# A helical minibinder against a YdhG-like domain

A histidine on a β-strand, just beyond a glycine-containing loop, marked the site on this YdhG-like domain-containing protein from Chloroflexota. All structures and changes in binding described here were computed, not measured.

Target sequence: MNIDKFLENFSPKIQSLSNEVRRLILTTLPKAVEEIDISSNLIGYGITPGLKGTVFTLMPTKNHVTIGFYKGTELEDPHKLLTGTGKVHRHVKVKNIEQLSSFALINLVEEAVGAIKLRVECSMEK

Starting binder sequence: MRLLESGRISEETLEEYLETREQYRRMLAAMRAHASEMSADKKEFLSDVFESGLVDVEREMEEEAQ

Backbone model:
């Protein structure tokens, strides 16, 4: 399965928005492991395969694309962009391309990458 | 329906909200149907994703009705 096949049944607006979200993710995590989970309607992005290494998710819907932050409950969020009610996951809804140029959003994405890299470095030192 | 009567959203926009809500409901139901095949961490993660998504879309529909 590739991302074009995953997106094919969404509107052109959502396909375009999803690809822009993907570009932002891959710009900040260029060596990301990209895993499509069709049954969950998600693409995972992480430093290793599987949930433990996951940093971001991309989830298209009919009217928006969600950027998910695995362990987002532990992430610094000074501009209060993260929403969600669970114990591990947080997210940002993206409804238009202009949101992806926001300094606050770009900084949040960079913080998430920084957080996972720091965790791995500490683990490797043990 | 109040959203249509307000003139602030189109029938197409309302349909998109309703379909998004249904998408989250279907994904949550499917996850729960297969929960015994998932690790506890995976189940917690997906529950957070889909339940949060439902809360968000319902809140936005309420906000658009104002």
């Amino acid at each position: 399965m590739n991302i074009d096949k995953f997106l094919e049944n969404f509107s052109p607006k959502i396909q375009s928005l999803s690809n822009e979200v993907r570009r932002l993710i891959l710009t900040t995590l260029p060596k990301a492991v990209e895993e499509i989970d069709i049954s969950s309607n998600l693409i995972g992005y992480g430093i290793t395969p599987g949930l433990k290494g996951t940093v971001f998710t991309l989830m298209p819907t009919k009217n928006h694309v969600t950027i998910g932050f695995y362990k987002g409950t532990e992430l610094e969020d000074p501009h209060k962009l993260l929403t969600g009610t669970g114990k591990v996951h947080r997210h940002v809804k993206v409804k238009n391309i202009e949101q992806l140029s926001s300094f606050a959003l770009i900084n949040l994405v960079e913080e998430a990458v920084g957080a996972i890299k720091l965790r791995v470095e500490c683990s490797m030192e043990k | 329906m109040r959203l249509l009567e307000s003139g602030r959203i189109s029938e197409e926009t309302l349909e998109e909200y309703l379909e998004t809500r249904e998408q989250y409901r279907r994904m949550l139901a499917a996850m729960r149907a297969h929960a015994s095949e998932m690790s506890a961490d995976k189940k917690e993660f997906l529950s957070d994703v889909f339940e949060s998504g439902l809360v968000d879309v319902e809140r936005e529909m309420e906000e658009e009705a104002q």

That histidine, His89, met Phe45, Asp48 and Val49 of the 66-residue binder's helix 3. Helix 2 lay along the target's Asn41 and its stretch from Met59 to Lys62. Each mutant was compared with the template, meaning the best design up to that point.

## Polar contacts around Lys62 and His91

When E19R/Q23H/D56N/E60A was applied, predicted binding fell sharply, and no reliable pose emerged. The binder's Glu19 and Glu60 had formed salt bridges with target lysines, while Gln23 had hydrogen-bonded to the target backbone and Asp56 to His91. Removing acids from a lysine-rich surface was plausibly costly, but no single substitution could be blamed.

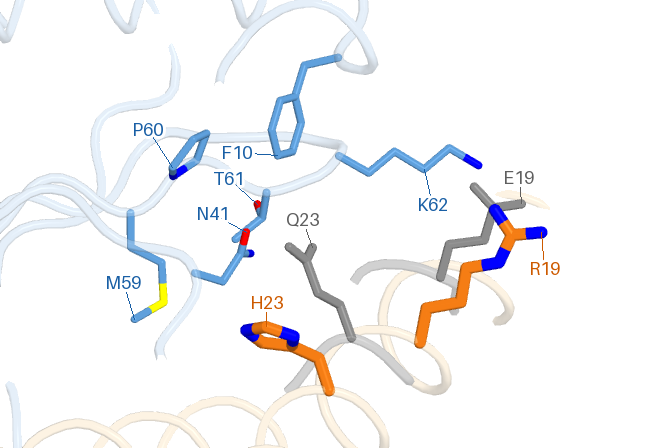
Q23H and E19R near target Pro60, Thr61 and Lys62, with old side chains gray, new ones orange and target residues blue. Dashes in these pictures mark polar contacts in a single prediction; the description keeps to bonds found in a majority of the models.

In the prediction, D56N alone appeared to compromise binding. Asparagine only grazed the target's Thr83, His91 and Lys93, and the hydrogen bond to His91 disappeared, as did one from binder Asp48 to the Lys87 backbone. A neutral amide was apparently a poor replacement for the carboxylate.

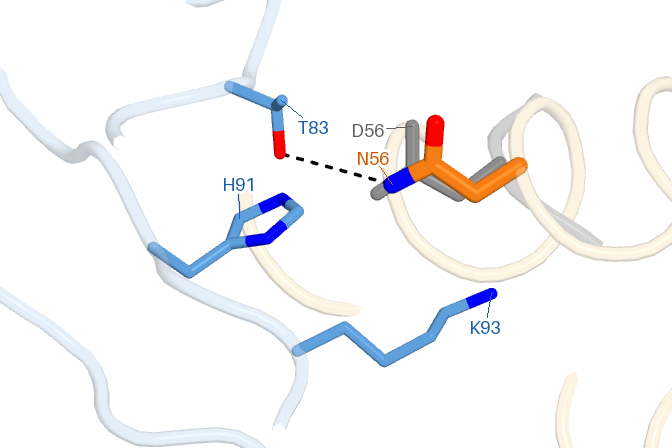
D56N beside target Thr83, His91 and Lys93.

## The Ser40 patch and the loop before His89

Within the binder, M27L increased predicted affinity, and this mutant became the template. Methionine had rested on the target's Asn41 and Met59, whereas leucine settled against Ser40 and Asn41. The shorter, less flexible side chain may have fitted this patch better, although binder Val49 lost contact with Met59.

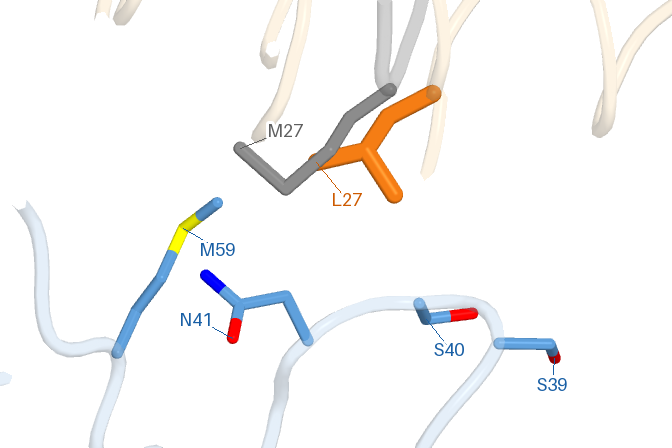
M27L with target Ser40, Asn41 and Met59.

With E44Q, modelled binding went up again, and the substitution was carried forward. Glutamine kept the glutamate's contact with target Val88 and added Lys87, while binder Lys42 lost its salt bridge to Asp37. A neutral group may have lain more comfortably against the nonpolar valine.

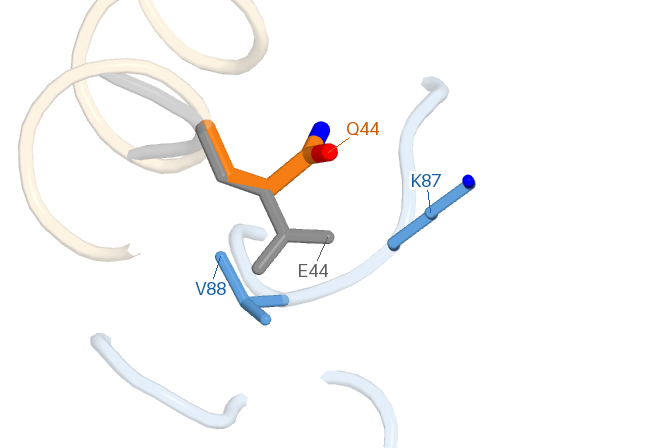
E44Q with target Lys87 and Val88.

E11R/L27M/Q44K/D48E appeared to weaken computed binding and was set aside. The restored Met27 lacked leucine's contact with target Ser40, and Lys44 no longer touched Lys87, which may have repelled it. Glu48 preserved the aspartate's backbone hydrogen bonds, and position 11 made no lasting contact in either form. Their individual effects could not be separated.

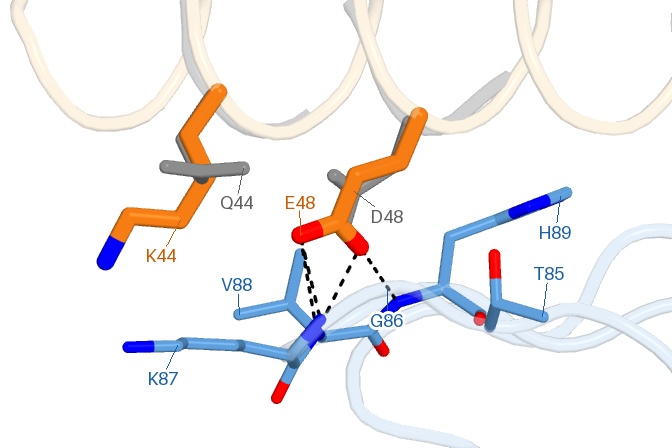
D48E and Q44K along target Gly86 to His89.

The T20V/Q23M/K42E/D48E combination increased predicted affinity and supplied the next template. Position 20 moved from the target's Thr61 to Lys62, and Met23 packed against Thr61, which glutamine had by then only brushed. Glu42 scarcely reached the target, while Glu48 retained hydrogen bonds to the backbone of Lys87, Val88 and His89. Greater nonpolar contact along helix 2 was a possible explanation, but credit belonged to the group.

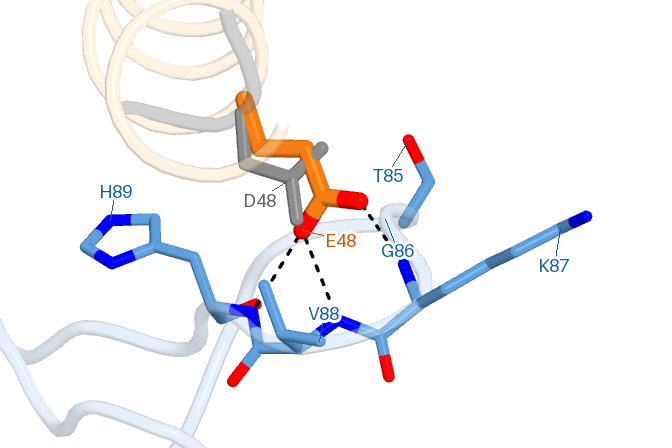
D48E beside target Gly86, Lys87, Val88 and His89.

## The His89–Lys93 strand and the contacts of helix 2

When D56E was introduced, predicted binding dropped steeply. The longer acid formed a salt bridge with target Lys93 but gave up the hydrogen bond to His91. The binder shifted, separating its Glu19 from Lys62, which suggested that reach mattered here as well as charge.

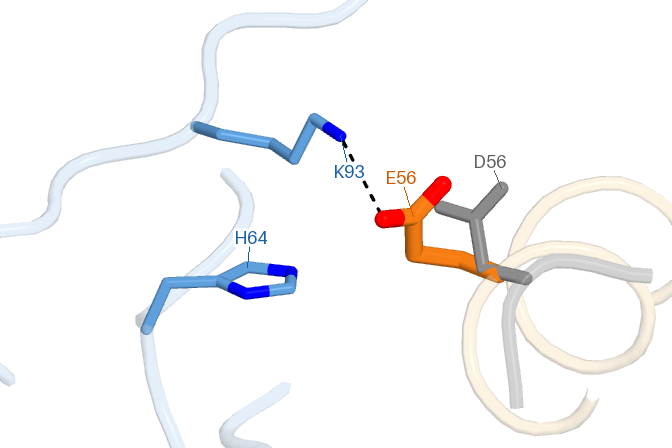
D56E near target His64 and Lys93, with the old binder laid onto the new pose.

In the model, E48L appeared to compromise binding severely, leaving no dependable pose. Glutamate had hydrogen-bonded to the target backbone from Lys87 to His89. Leucine's side chain could accept no such bonds, and probably left those backbone groups without a partner.

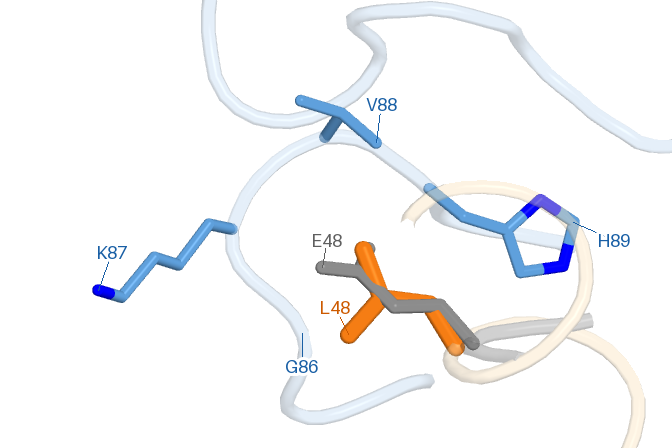
E48L at target Gly86 to His89, with the mutant laid onto the earlier pose.

The L27I substitution greatly decreased computed affinity. Isoleucine kept leucine's contact with target Ser40 but not Asn41, and the binder moved, drawing Glu19 away from Lys62. Since the two residues are isomers, branching next to the backbone was the likely difficulty.

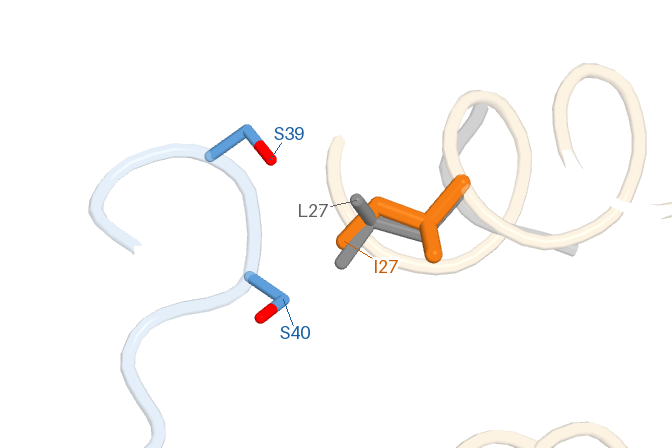
L27I near target Ser39 and Ser40, with the old binder laid onto the new pose.

With V20T/M23Q/S39M/V57L, predicted binding fell markedly and the complex could not be placed with confidence. The binder's Val20 and Met23, which had touched target Lys62 and Thr61, reverted to polar residues, while its positions 39 and 57 had lacked stable contacts. Those reversions had been tolerated in earlier templates, so lost packing alone did not explain the result.

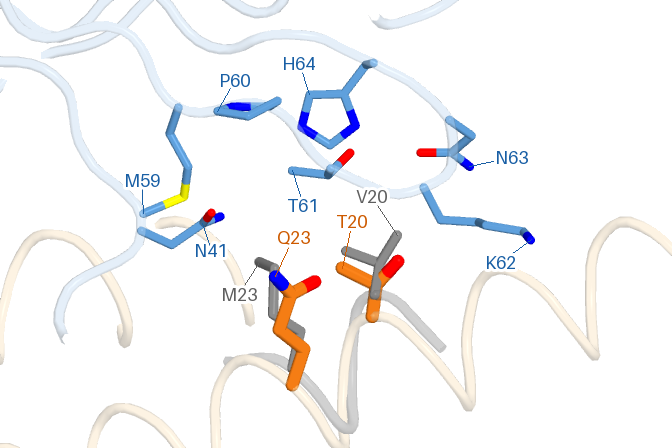
M23Q and V20T near target Thr61 and Lys62, with the mutant laid onto the earlier pose.

S52M appeared to impair modelled binding badly. Serine had only skimmed the target's Gly84, His89 and His91, whereas methionine pressed against Thr66 and both histidines. The binder shifted and its Glu16 and Glu19 lost their packing on Lys62, as though the larger side chain had acted as a wedge.

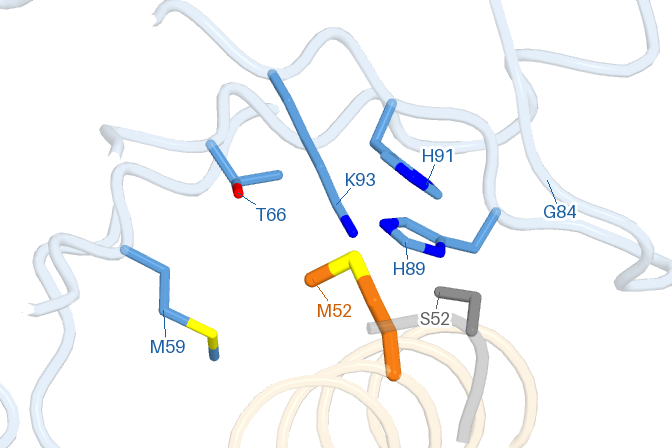
S52M among target Thr66, His89 and His91.

The D56S change also greatly decreased predicted affinity. Serine lost the hydrogen bond to target His91 and made only glancing contact with Thr61, His64 and Lys93 in a displaced pose. Neutral, longer and smaller replacements had now all fared worse, implying that both the charge and the length of aspartate counted.

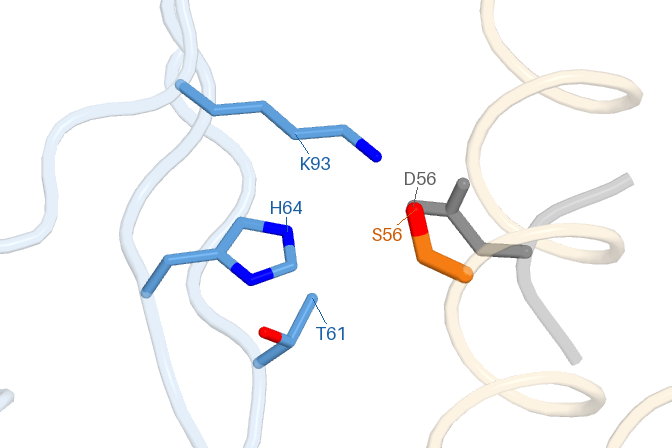
D56S near target Thr61, His64 and Lys93, with the old binder laid onto the new pose.

## The nonpolar surface from Leu42 to Tyr70

When E16S/F45K/V49Q/E60Q was applied, predicted binding dropped sharply, with no credible pose. Binder Phe45 had packed against the target's Leu51, Thr57, Tyr70 and His89, and Val49 against His89, so polar replacements probably suited this surface poorly. The mutant also removed Glu16 from beside Lys62 and Asn63, and the acid pairing with Lys93 and Lys95, which left the cause unresolved.

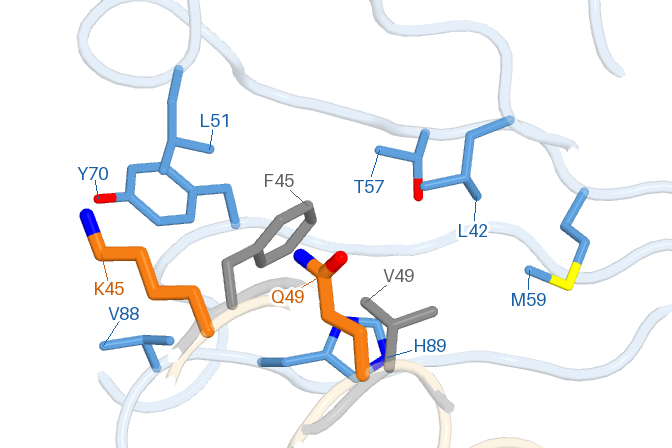
F45K and V49Q near target Leu51, Tyr70 and His89, with the mutant laid onto the earlier pose.

Y24D/L27H/Q44F/S52T appeared to reduce computed binding drastically, and its pose was uncertain. Binder Tyr24 had covered target Met59, and Leu27 had lain on Ser40 and Asn41; both became more polar. Bulk was also added at position 44, beside target Val88, and at position 52, near the histidines. Any of these changes could have contributed.

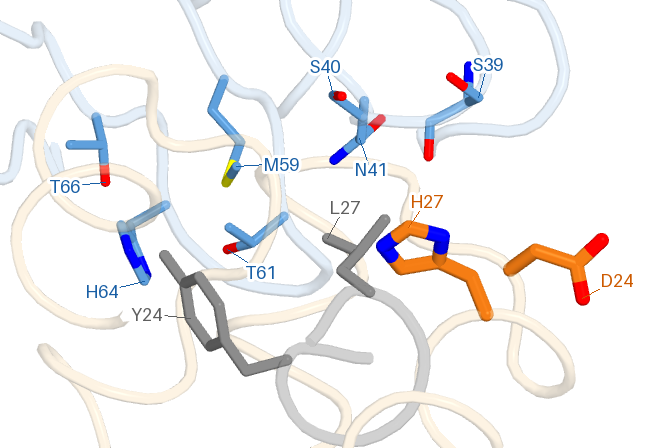
L27H and Y24D near target Ser40, Asn41 and Met59, with the mutant laid onto the earlier pose.

Within the binder, L46F left predicted affinity essentially unaltered, and the template kept leucine. Phenylalanine packed against the target's Ser40 and Leu42, which leucine had hardly reached. There was evidently room for a ring, but the added contact brought no clear benefit.

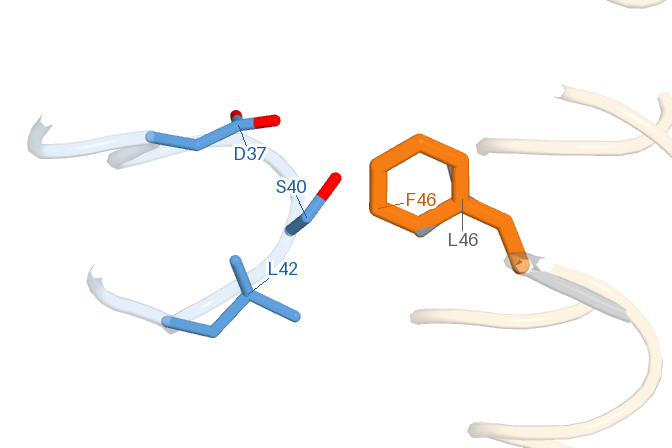
L46F with target Asp37, Ser40 and Leu42.

With F50S, modelled binding went down steeply. The ring had spanned the target's Ser40 and Met59, whereas serine held no persistent contact. The binder slid and Glu16 and Glu19 lost their packing on Lys62, suggesting that this aromatic residue helped to position the whole interface.

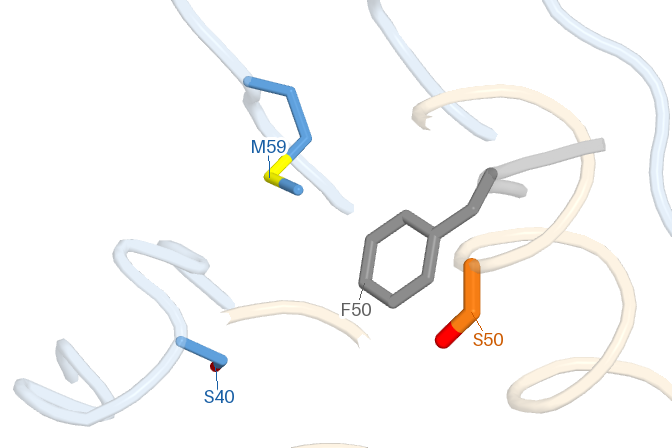
F50S with target Ser40 and Met59.

In the prediction, E19K/D41E/Q44H/F45I appeared to compromise binding heavily, and no trustworthy pose was found. Lys19 replaced the acid paired with target Lys62 by a like charge, and Ile45 offered less surface than the ring that had met Leu51 and Tyr70. Either seemed a likelier cause than the changes at binder positions 41 and 44, which had lain near Leu51 and on Val88, but neither was tested alone.

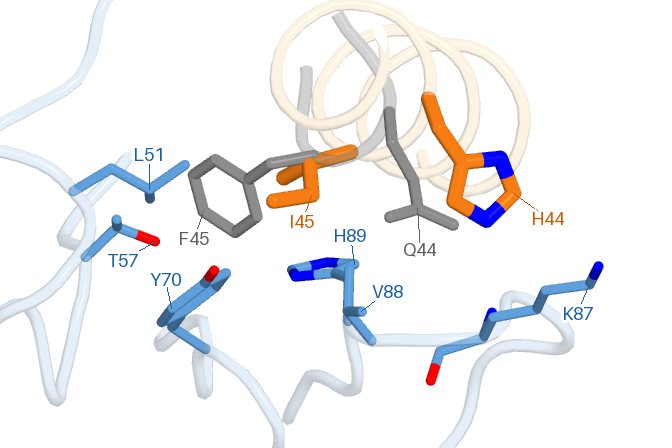
F45I and Q44H near target Leu51, Tyr70 and Val88, with the mutant laid onto the earlier pose.

The L27V substitution greatly decreased predicted affinity. Valine touched the target's Ser39 and Ser40 rather than Ser40 and Asn41, and the binder shifted. Like isoleucine, it branches at the β-carbon and missed Asn41, which both leucine and methionine had reached.

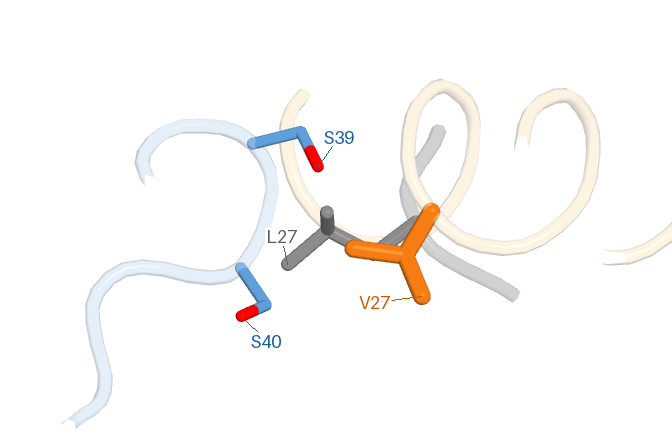
L27V near target Ser39 and Ser40, with the old binder laid onto the new pose.

## The interface as a whole

The best design carried T20V/Q23M/M27L/K42E/E44Q/D48E. It was predicted to bind far better than the starting binder, with a confidently modelled interface.

Final binder sequence: MRLLESGRISEETLEEYLEVREMYRRLLAAMRAHASEMSADEKQFLSEVFESGLVDVEREMEEEAQ

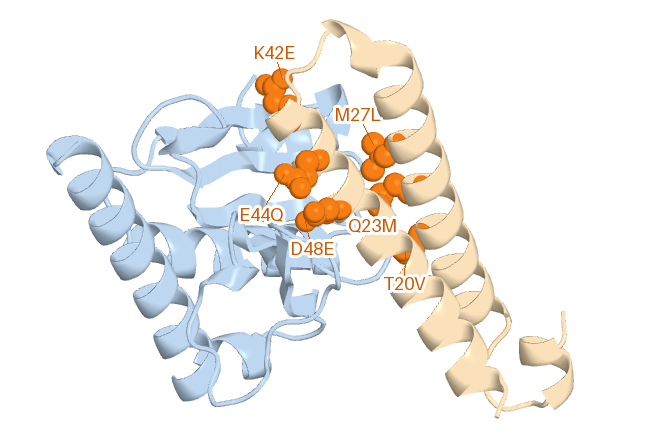
The final complex, with the target pale blue, the binder pale orange and side chains that differ from the start as orange spheres.

The predictions favored a nonpolar center flanked by acids. Single substitutions supported the binder's Leu27 against target Ser40 and Asn41, Phe50 over Met59, and neutral Gln44 beside Val88. They also favored a carboxylate at position 48 for the Lys87–His89 backbone, and specifically aspartate at position 56 for His91.

Evidence from combined substitutions was less direct. It pointed to the binder's Phe45 against Leu51, Tyr70 and His89, Val49 on His89, Tyr24 on Met59, and nonpolar Val20 and Met23 along Lys62 and Thr61. It likewise supported Glu19 and Glu60 opposite the target's lysines.

The predictions disfavored β-branching at binder position 27, a long side chain at 52, a nonpolar one at 48, a small polar one at 50, and changing the length or charge of Asp56. Extra contact was not sufficient in itself, since it was neutral at position 46 and accompanied a displaced binder at position 52.